# Minibinder mutations at the strand edges of a Streptomyces DUF4232 protein

An exposed β-strand edge poses an awkward chemical problem: its backbone needs hydrogen-bond partners in the right register, while the side chains beside it must also be accommodated. At this site on a DUF4232 domain-containing protein from Streptomyces, hydrophobic strand residues lie between loops bearing prolines and charged groups, so a binder has to cover nonpolar surface without stranding charges away from water.

Target sequence: MGLGRADAGAGQIYYRLTFENPSEAPCTLRGFPGVSLIARDGGVIGAPAEREGATRAQTVIGPGKAAHVTLHTLNRGIDDSACWDPPDHLRVYPPGSAEALTLRAPELRICGDRFTTTAVGG

Starting minibinder, 91 residues: QVELGFAKPIAAARRLARKFLEQPGLKEMTVRKEMKDAQGDTVIVDFKFIRDPENPNLAEITMNLLNLTTGRKSTVTFYLFKNDPPPAEAQ

Computed backbone of the complex, before any changes:
Amino acid sequence: MGLGRADAGAGQIYYRLTFENPSEAPCTLRGFPGVSLIARDGGVIGAPAEREGATRAQTVIGPGKAAHVTLHTLNRGIDDSACWDPPDHLRVYPPGSAEALTLRAPELRICGDRFTTTAVGG
Amino acid sequence: QVELGFAKPIAAARRLARKFLEQPGLKEMTVRKEMKDAQGDTVIVDFKFIRDPENPNLAEITMNLLNLTTGRKSTVTFYLFKNDPPPAEAQ
Repeated sequence: MGLGRADAGAGQIYYRLTFENPSEAPCTLRGFPGVSLIARDGGVIGAPAEREGATRAQTVIGPGKAAHVTLHTLNRGIDDSACWDPPDHLRVYPPGSAEALTLRAPELRICGDRFTTTAVGG
Repeated sequence: QVELGFAKPIAAARRLARKFLEQPGLKEMTVRKEMKDAQGDTVIVDFKFIRDPENPNLAEITMNLLNLTTGRKSTVTFYLFKNDPPPAEAQ
């Protein structure tokens, strides 16, 4: 699964979005992915993830290896924040890619109008 | 998970999936293509498209790739909605 959840306390919720290289050649990523929540009917829920933090040096991902970004939101109830409608899918544009990959993410919840992503890092 | 390194097969899969989605009576479709990877190796790609049973405008795409030089096999699964935007600028 390319999406995992980690609570960090203090009402912050983090998800790890994993980029795997299943090919036989190394690949490089630098920058921020495009990430949007997609409803069952294919419509976009809320807004695309905003960038959090700085872009660092490019990441080289060897064959069979992976890199990650962290998606950041708030726990329900922080600052009386509501959650966006639950998504069915997540549409992801890897950094520098014009092609999106869409994956199922029915467990993802974005709350408090906070939806950000870090740049790619290992 | 987002799989990297298969940009050309993924682009082809998305184009085929759009054609598949434009045929609403078709529940599944398979296509086999021979493609070259970035290293010049020949890769056989078997594409399978399955229409979502609950949303006729959603396709599940499975690519089974075989590199004929190395013998390596890979499977990539992702989704496309009929109303997904065409390829966009880099994010």

All structures and effects on binding described here came from computation, and none was measured. Each round was compared with the template, meaning the best design up to that point.

## Round 1: I10→F

Binder I10, in the first helix, rested against target L101. With phenylalanine there, predicted binding was weaker. The variant could not be placed reliably on the target, so there were no new contacts to inspect. The ring may have been too bulky for the space.

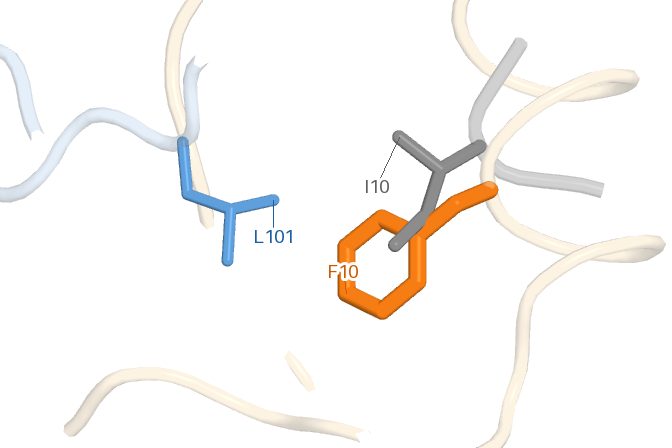
I10→F beside target L101, with the old side chain in gray, the new one in orange and target residues in blue. Throughout, dashed lines are the polar contacts of just the one model drawn; the text follows the consensus of the predictions, so the two can differ.

## Round 2: Q1→L + N55→Y

Both mutations replaced amides in binder loops. Q1 had touched target M1 and hydrogen-bonded to E20, while N55 bonded to the backbone of target R40. The predicted effect was negative, and the starting design remained the template. No dependable binding mode emerged. Loss of those hydrogen bonds was a possible cause, but neither mutation was tested alone.

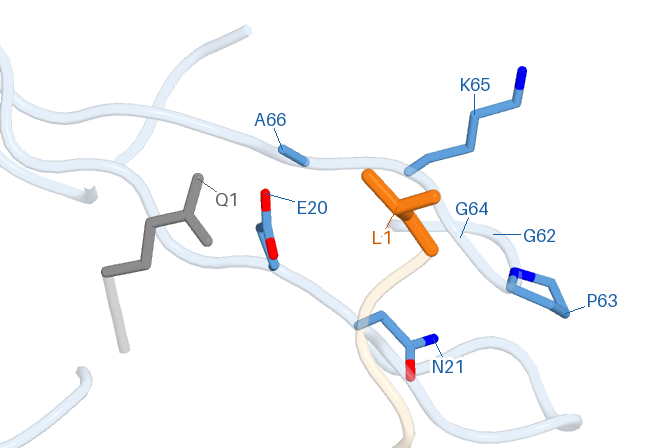
Q1→L, with the variant laid onto the earlier design's pose, near target E20, N21 and G62 through A66.

## Round 3: Q1→S + F6→L

Binder Q1, next to target M1 and E20, became serine, and loop residue F6, which lay against target P22 and S23, became leucine. Predicted affinity increased, and this variant became the template.

S1 had no persistent contact in this model, and L6 kept only P22. Smaller side chains at either end of the first strand may have let it settle more comfortably, although the contacts showed no obvious gain.

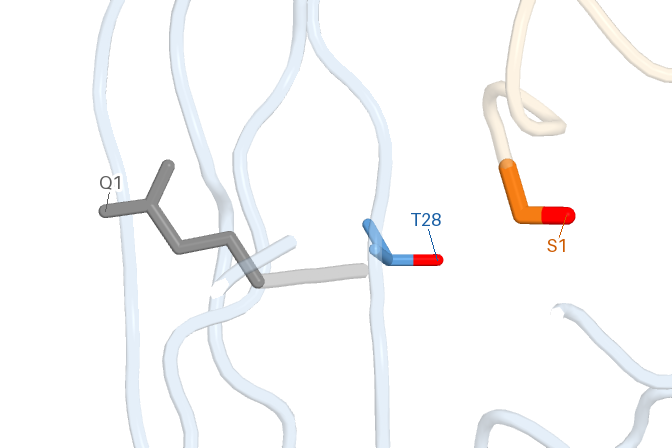
Q1→S, with the old binder laid onto the new pose and target T28 drawn.

## Round 4: R14→K + D37→P

Binder R14, on the first helix, formed a salt bridge with target E99 and a hydrogen bond to the A100 backbone. Binder loop residue D37 only grazed target E24. The double mutant was superior by the score, and both mutations were carried forward.

K14 preserved arginine's polar interactions and also packed against E99. P37 made no lasting contact, but binder N67 gained a hydrogen bond to target E24 as binder T70 stopped packing there. A better fit for lysine, the removal of an acid near E24, or a stiffer loop could each have contributed.

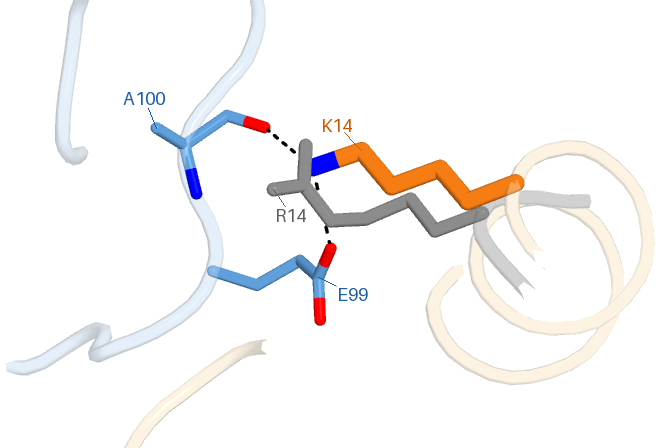
R14→K beside target E99 and A100.

## Round 5: S74→T + F78→A

In the binder's fifth strand, S74 brushed target P22 and F78 leaned on target L101. Predicted binding became much weaker when both were replaced.

T74 packed against P22, and binder D52 gained a salt bridge to target R104. However, A78 merely skimmed target T102, and binder Y79 lost its backbone pairing with that residue. Removing the phenyl ring probably undermined the strand pairing, though threonine's share was not separated.

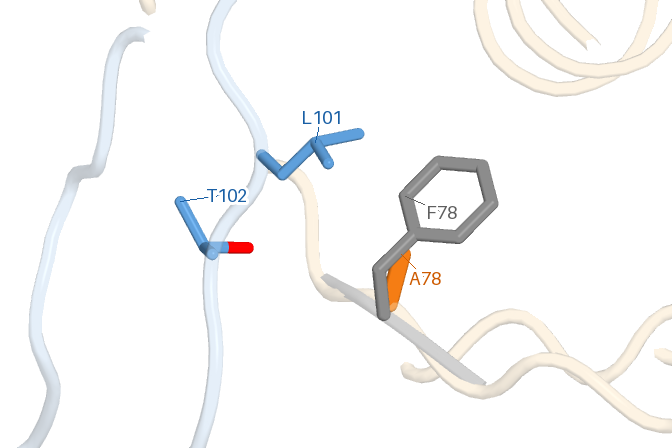
F78→A with target L101 and T102.

## Round 6: K14→R

This single mutation restored arginine where binder K14 engaged target E99 and the A100 backbone. Predicted affinity decreased sharply. R14 hardly reached either residue, and both the salt bridge and the hydrogen bond disappeared.

Because the charge was unchanged, the result pointed to geometry: lysine's compact ammonium group may have fitted this loop more readily than a broad guanidinium.

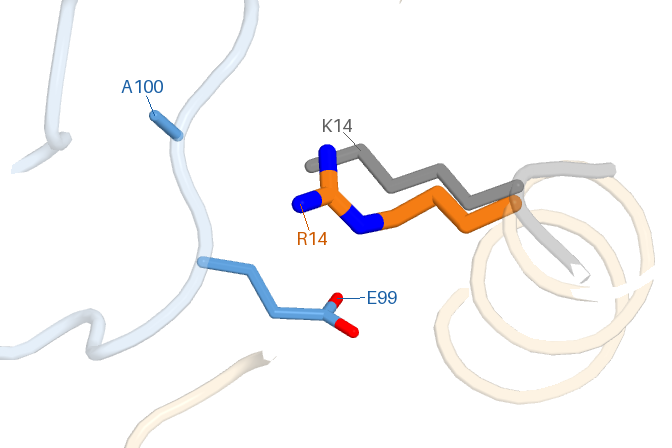
K14→R next to target E99 and A100.

## Round 7: K14→Y + A90→P

Tyrosine replaced the binder lysine that held target E99 and A100, and proline replaced A90, a tail residue with no regular target partner. The predicted effect was strongly negative.

Y14 lay against A100 and still bonded to its backbone, but the E99 interactions were gone. P90 remained unengaged. The lost salt bridge was the likelier cause, although an effect of proline could not be excluded.

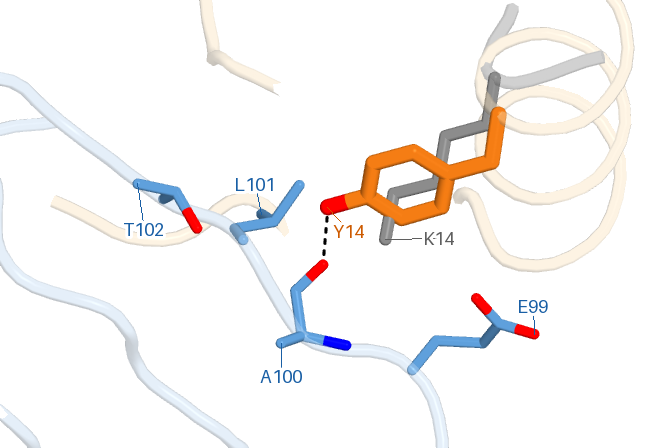
K14→Y among target E99, A100, L101 and T102.

## Round 8: E3→Y

Binder E3, in the first strand, touched target P22 and held its negative charge close to target E20. Tyrosine made predicted binding stronger and entered the template.

Y3 packed against target E20, P22 and L101. The mutation plausibly did two jobs, relieving repulsion between carboxylates and supplying a flat surface for neighboring side chains to rest on.

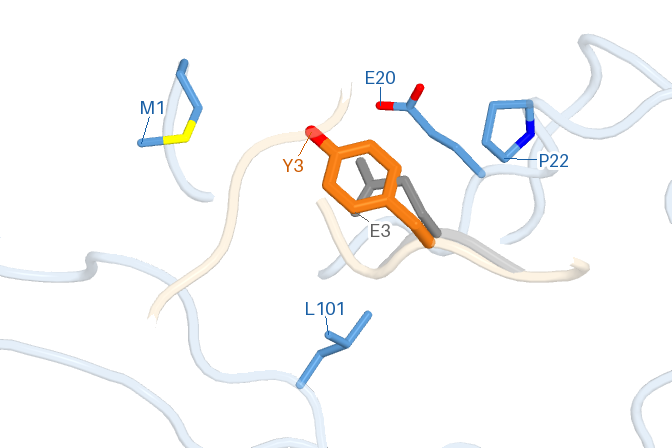
E3→Y with target M1, E20, P22 and L101.

## Round 9: V2→I + K14→R

Binder V2 paired its backbone with target T18 and E20, with its side chain among F19, V92 and L101. Binder K14 held target E99 and A100. The variant was far inferior by the score.

I2 retained the pairing and additionally reached target P94 and L103, whereas R14 kept only the A100 hydrogen bond. Given round 6, arginine probably accounted for much of the loss.

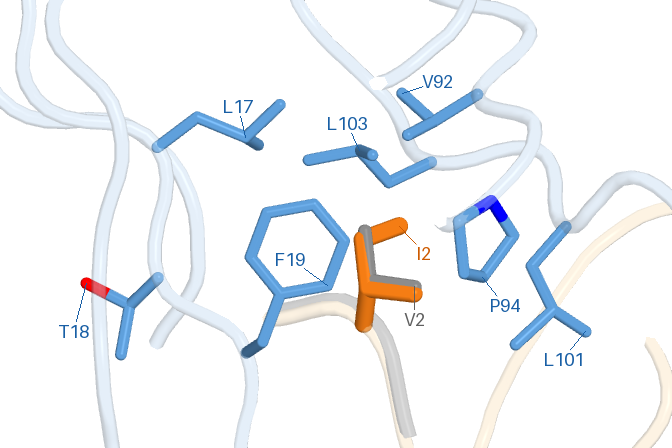
V2→I among target L17, T18, F19, V92, P94, L101 and L103.

## Round 10: I10→L + K14→R

Two binder helix residues changed together: I10, which touched target L101, and K14, the partner of target E99 and A100. Predicted affinity decreased.

L10 still met L101, and this time R14 reproduced all of lysine's contacts. Binder Y3 lost target L101, while binder R72 picked up target P63. These small shifts did not clearly explain the result, and a broken salt bridge could not account for every arginine variant.

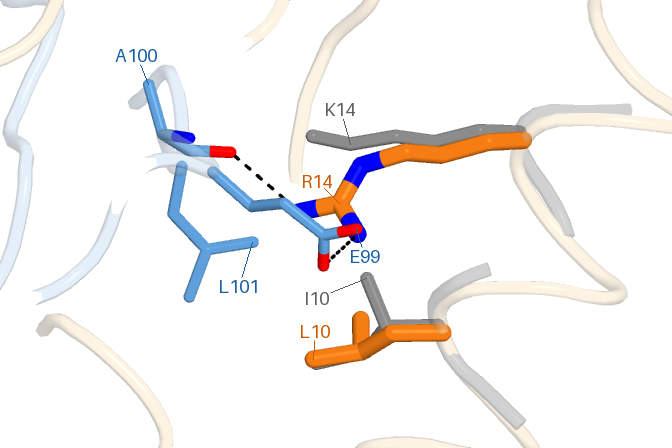
I10→L + K14→R beside target E99, A100 and L101.

## Round 11: V2→I + N64→D

Binder V2, nestled against target F19, V92 and L101, again became isoleucine. Binder N64, in the fourth strand and without a stable target contact, became aspartate. Together they had a negative predicted effect.

I2 added target L103, and D64 stayed out of the interface. Crowding at position 2 or an unfavorable new charge within the binder might have been responsible; the contacts did not distinguish them.

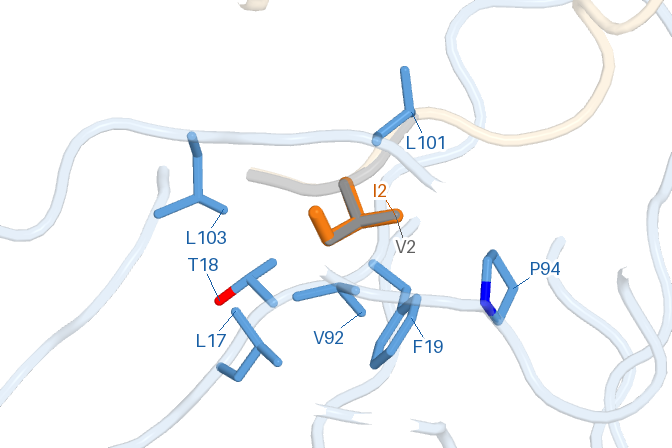
V2→I with surrounding target residues, including F19, V92, L101 and L103.

## Round 12: F78→L + Y79→R

Binder F78 covered target L101. Its neighbor Y79 lay across target H89, T102, L103 and R104, pairing its backbone with T102. Predicted binding was weaker after the exchange.

L78 made only glancing contact with T102. R79 formed a salt bridge to target D88 but sat near the like charges of R40 and R104. Although binder D52 and E54 gained contacts with R40, binder Y3 and I10 both lost L101, and K14 lost its bond to target A100. Poorer packing and repulsion seemed to outweigh the new ion pairs.

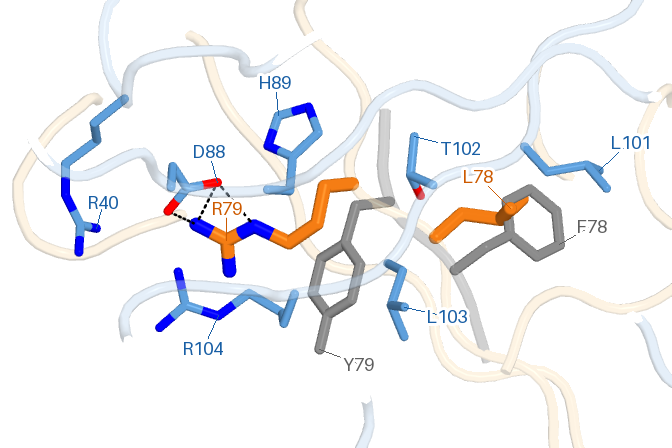
F78→L + Y79→R with target R40, D88, H89 and L101 through R104.

## Round 13: S1→H + G5→T

In the current template, binder S1 touched and hydrogen-bonded to target E20, while loop residue G5 lightly brushed target N21, S23 and C27. Predicted affinity decreased greatly with these mutations.

H1 engaged target M1, T18 and E20, and T5 bonded to S23 and touched C27. Meanwhile, binder V2 gained M1 and P94 but lost V92 and its backbone bond to T18. The larger flanking residues may have pulled the first strand out of alignment.

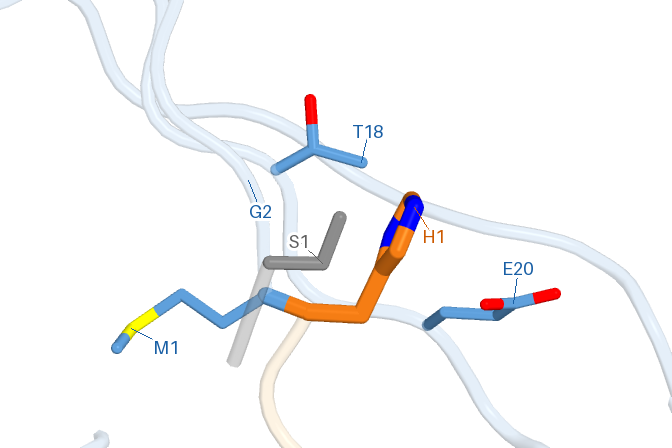
S1→H near target M1, G2, T18 and E20.

## Round 14: L4→S + L6→E

Binder L4 sat among target F19, C27, L29 and P94 and paired its backbone with E20, while binder L6 rested on target P22. With both made polar, the design was markedly inferior by the score.

The binder shifted position. S4 had no consistent contact, E6 scarcely met target P26 and C27, and binder V2 lost its backbone bond to E20. Loss of a hydrophobic anchor at position 4 was a reasonable explanation, possibly compounded by the new acid.

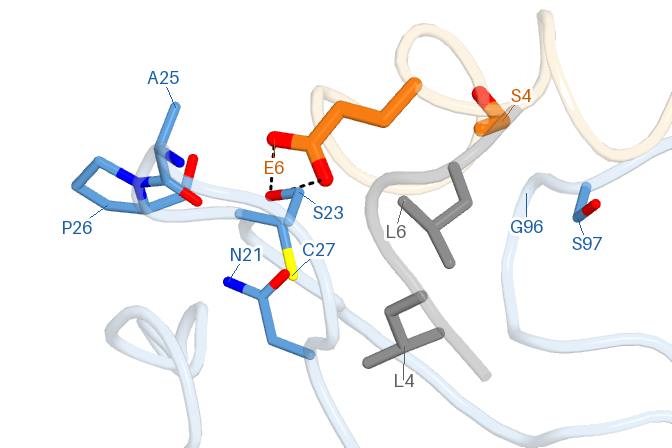
L4→S + L6→E, with the old binder laid onto the new pose, near target N21, S23, P26 and C27.

## Round 15: E54→D

Binder loop residue E54, salt-bridged to target R40, was shortened by one methylene. Predicted binding was essentially unchanged, so the template kept glutamate. D54 made the same salt bridge, suggesting that the loop and the long arginine side chain could absorb the difference in reach.

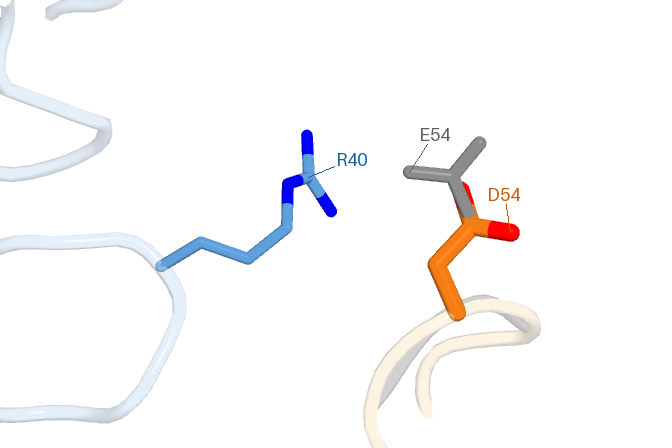
E54→D beside target R40.

## Round 16: L4→V

Valine replaced binder L4, which contacted target F19, E20, C27, L29 and P94. The predicted effect was about neutral, and leucine stayed.

V4 kept the E20 backbone bond along with C27, L29 and P94, giving up F19 and adding N21. Elsewhere, binder V2 gained target L17, Y3 lost L101, and S74 lost its bond to the P22 backbone. A smaller hydrophobic residue apparently sufficed to anchor the strand.

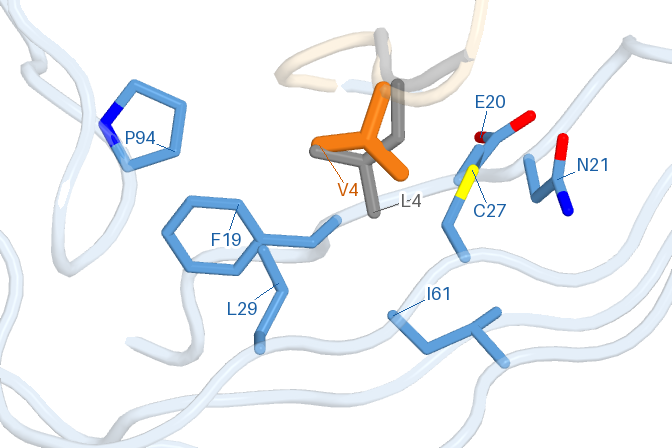
L4→V among target F19, E20, N21, C27, L29, I61 and P94.

## The resulting design

The best design was the template from round 8, carrying Q1→S + E3→Y + F6→L + R14→K + D37→P. Its predicted binding was much stronger than that of the start, and its interface was modelled with confidence.

Final sequence: SVYLGLAKPIAAAKRLARKFLEQPGLKEMTVRKEMKPAQGDTVIVDFKFIRDPENPNLAEITMNLLNLTTGRKSTVTFYLFKNDPPPAEAQ

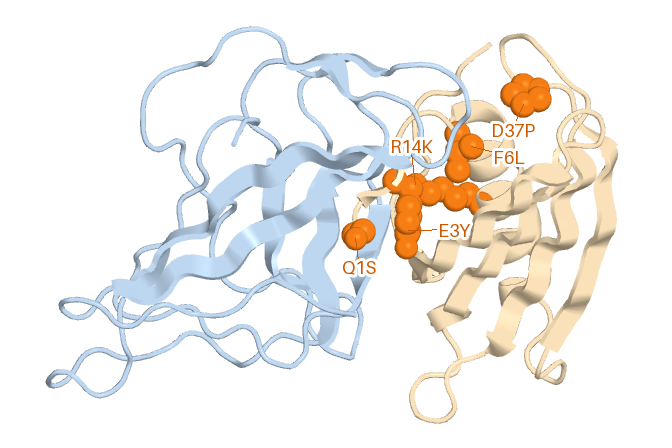
The final complex, with the target in pale blue, the binder in pale orange and the side chains that differ from the start as orange spheres.

## What this target wants from a binder

The predictions favored backbone pairing supported by nonpolar packing. Binder V2 and L4 paired with the target strand at T18 and E20, with valine preferred in the combinations tried at position 2 and either leucine or valine suitable at 4. Between them, tyrosine was better than an acid facing target E20. At the other edge, binder Y79 paired with target T102, while I10 and F78 covered target L101. Keeping aromatics at both 78 and 79 was favored, though these were only changed in double mutants.

Around that core, the predictions favored lysine at binder position 14 for target E99 and A100, and accepted either acid at 54 for target R40. They argued against arginine at 14 and phenylalanine at 10. On the less direct evidence of paired mutations, they also discouraged tyrosine at 14, larger residues at 1 and 5, polar ones at 4 and 6, and a positive charge at 79. Extra contacts did not improve predicted binding when they came at the expense of strand pairing.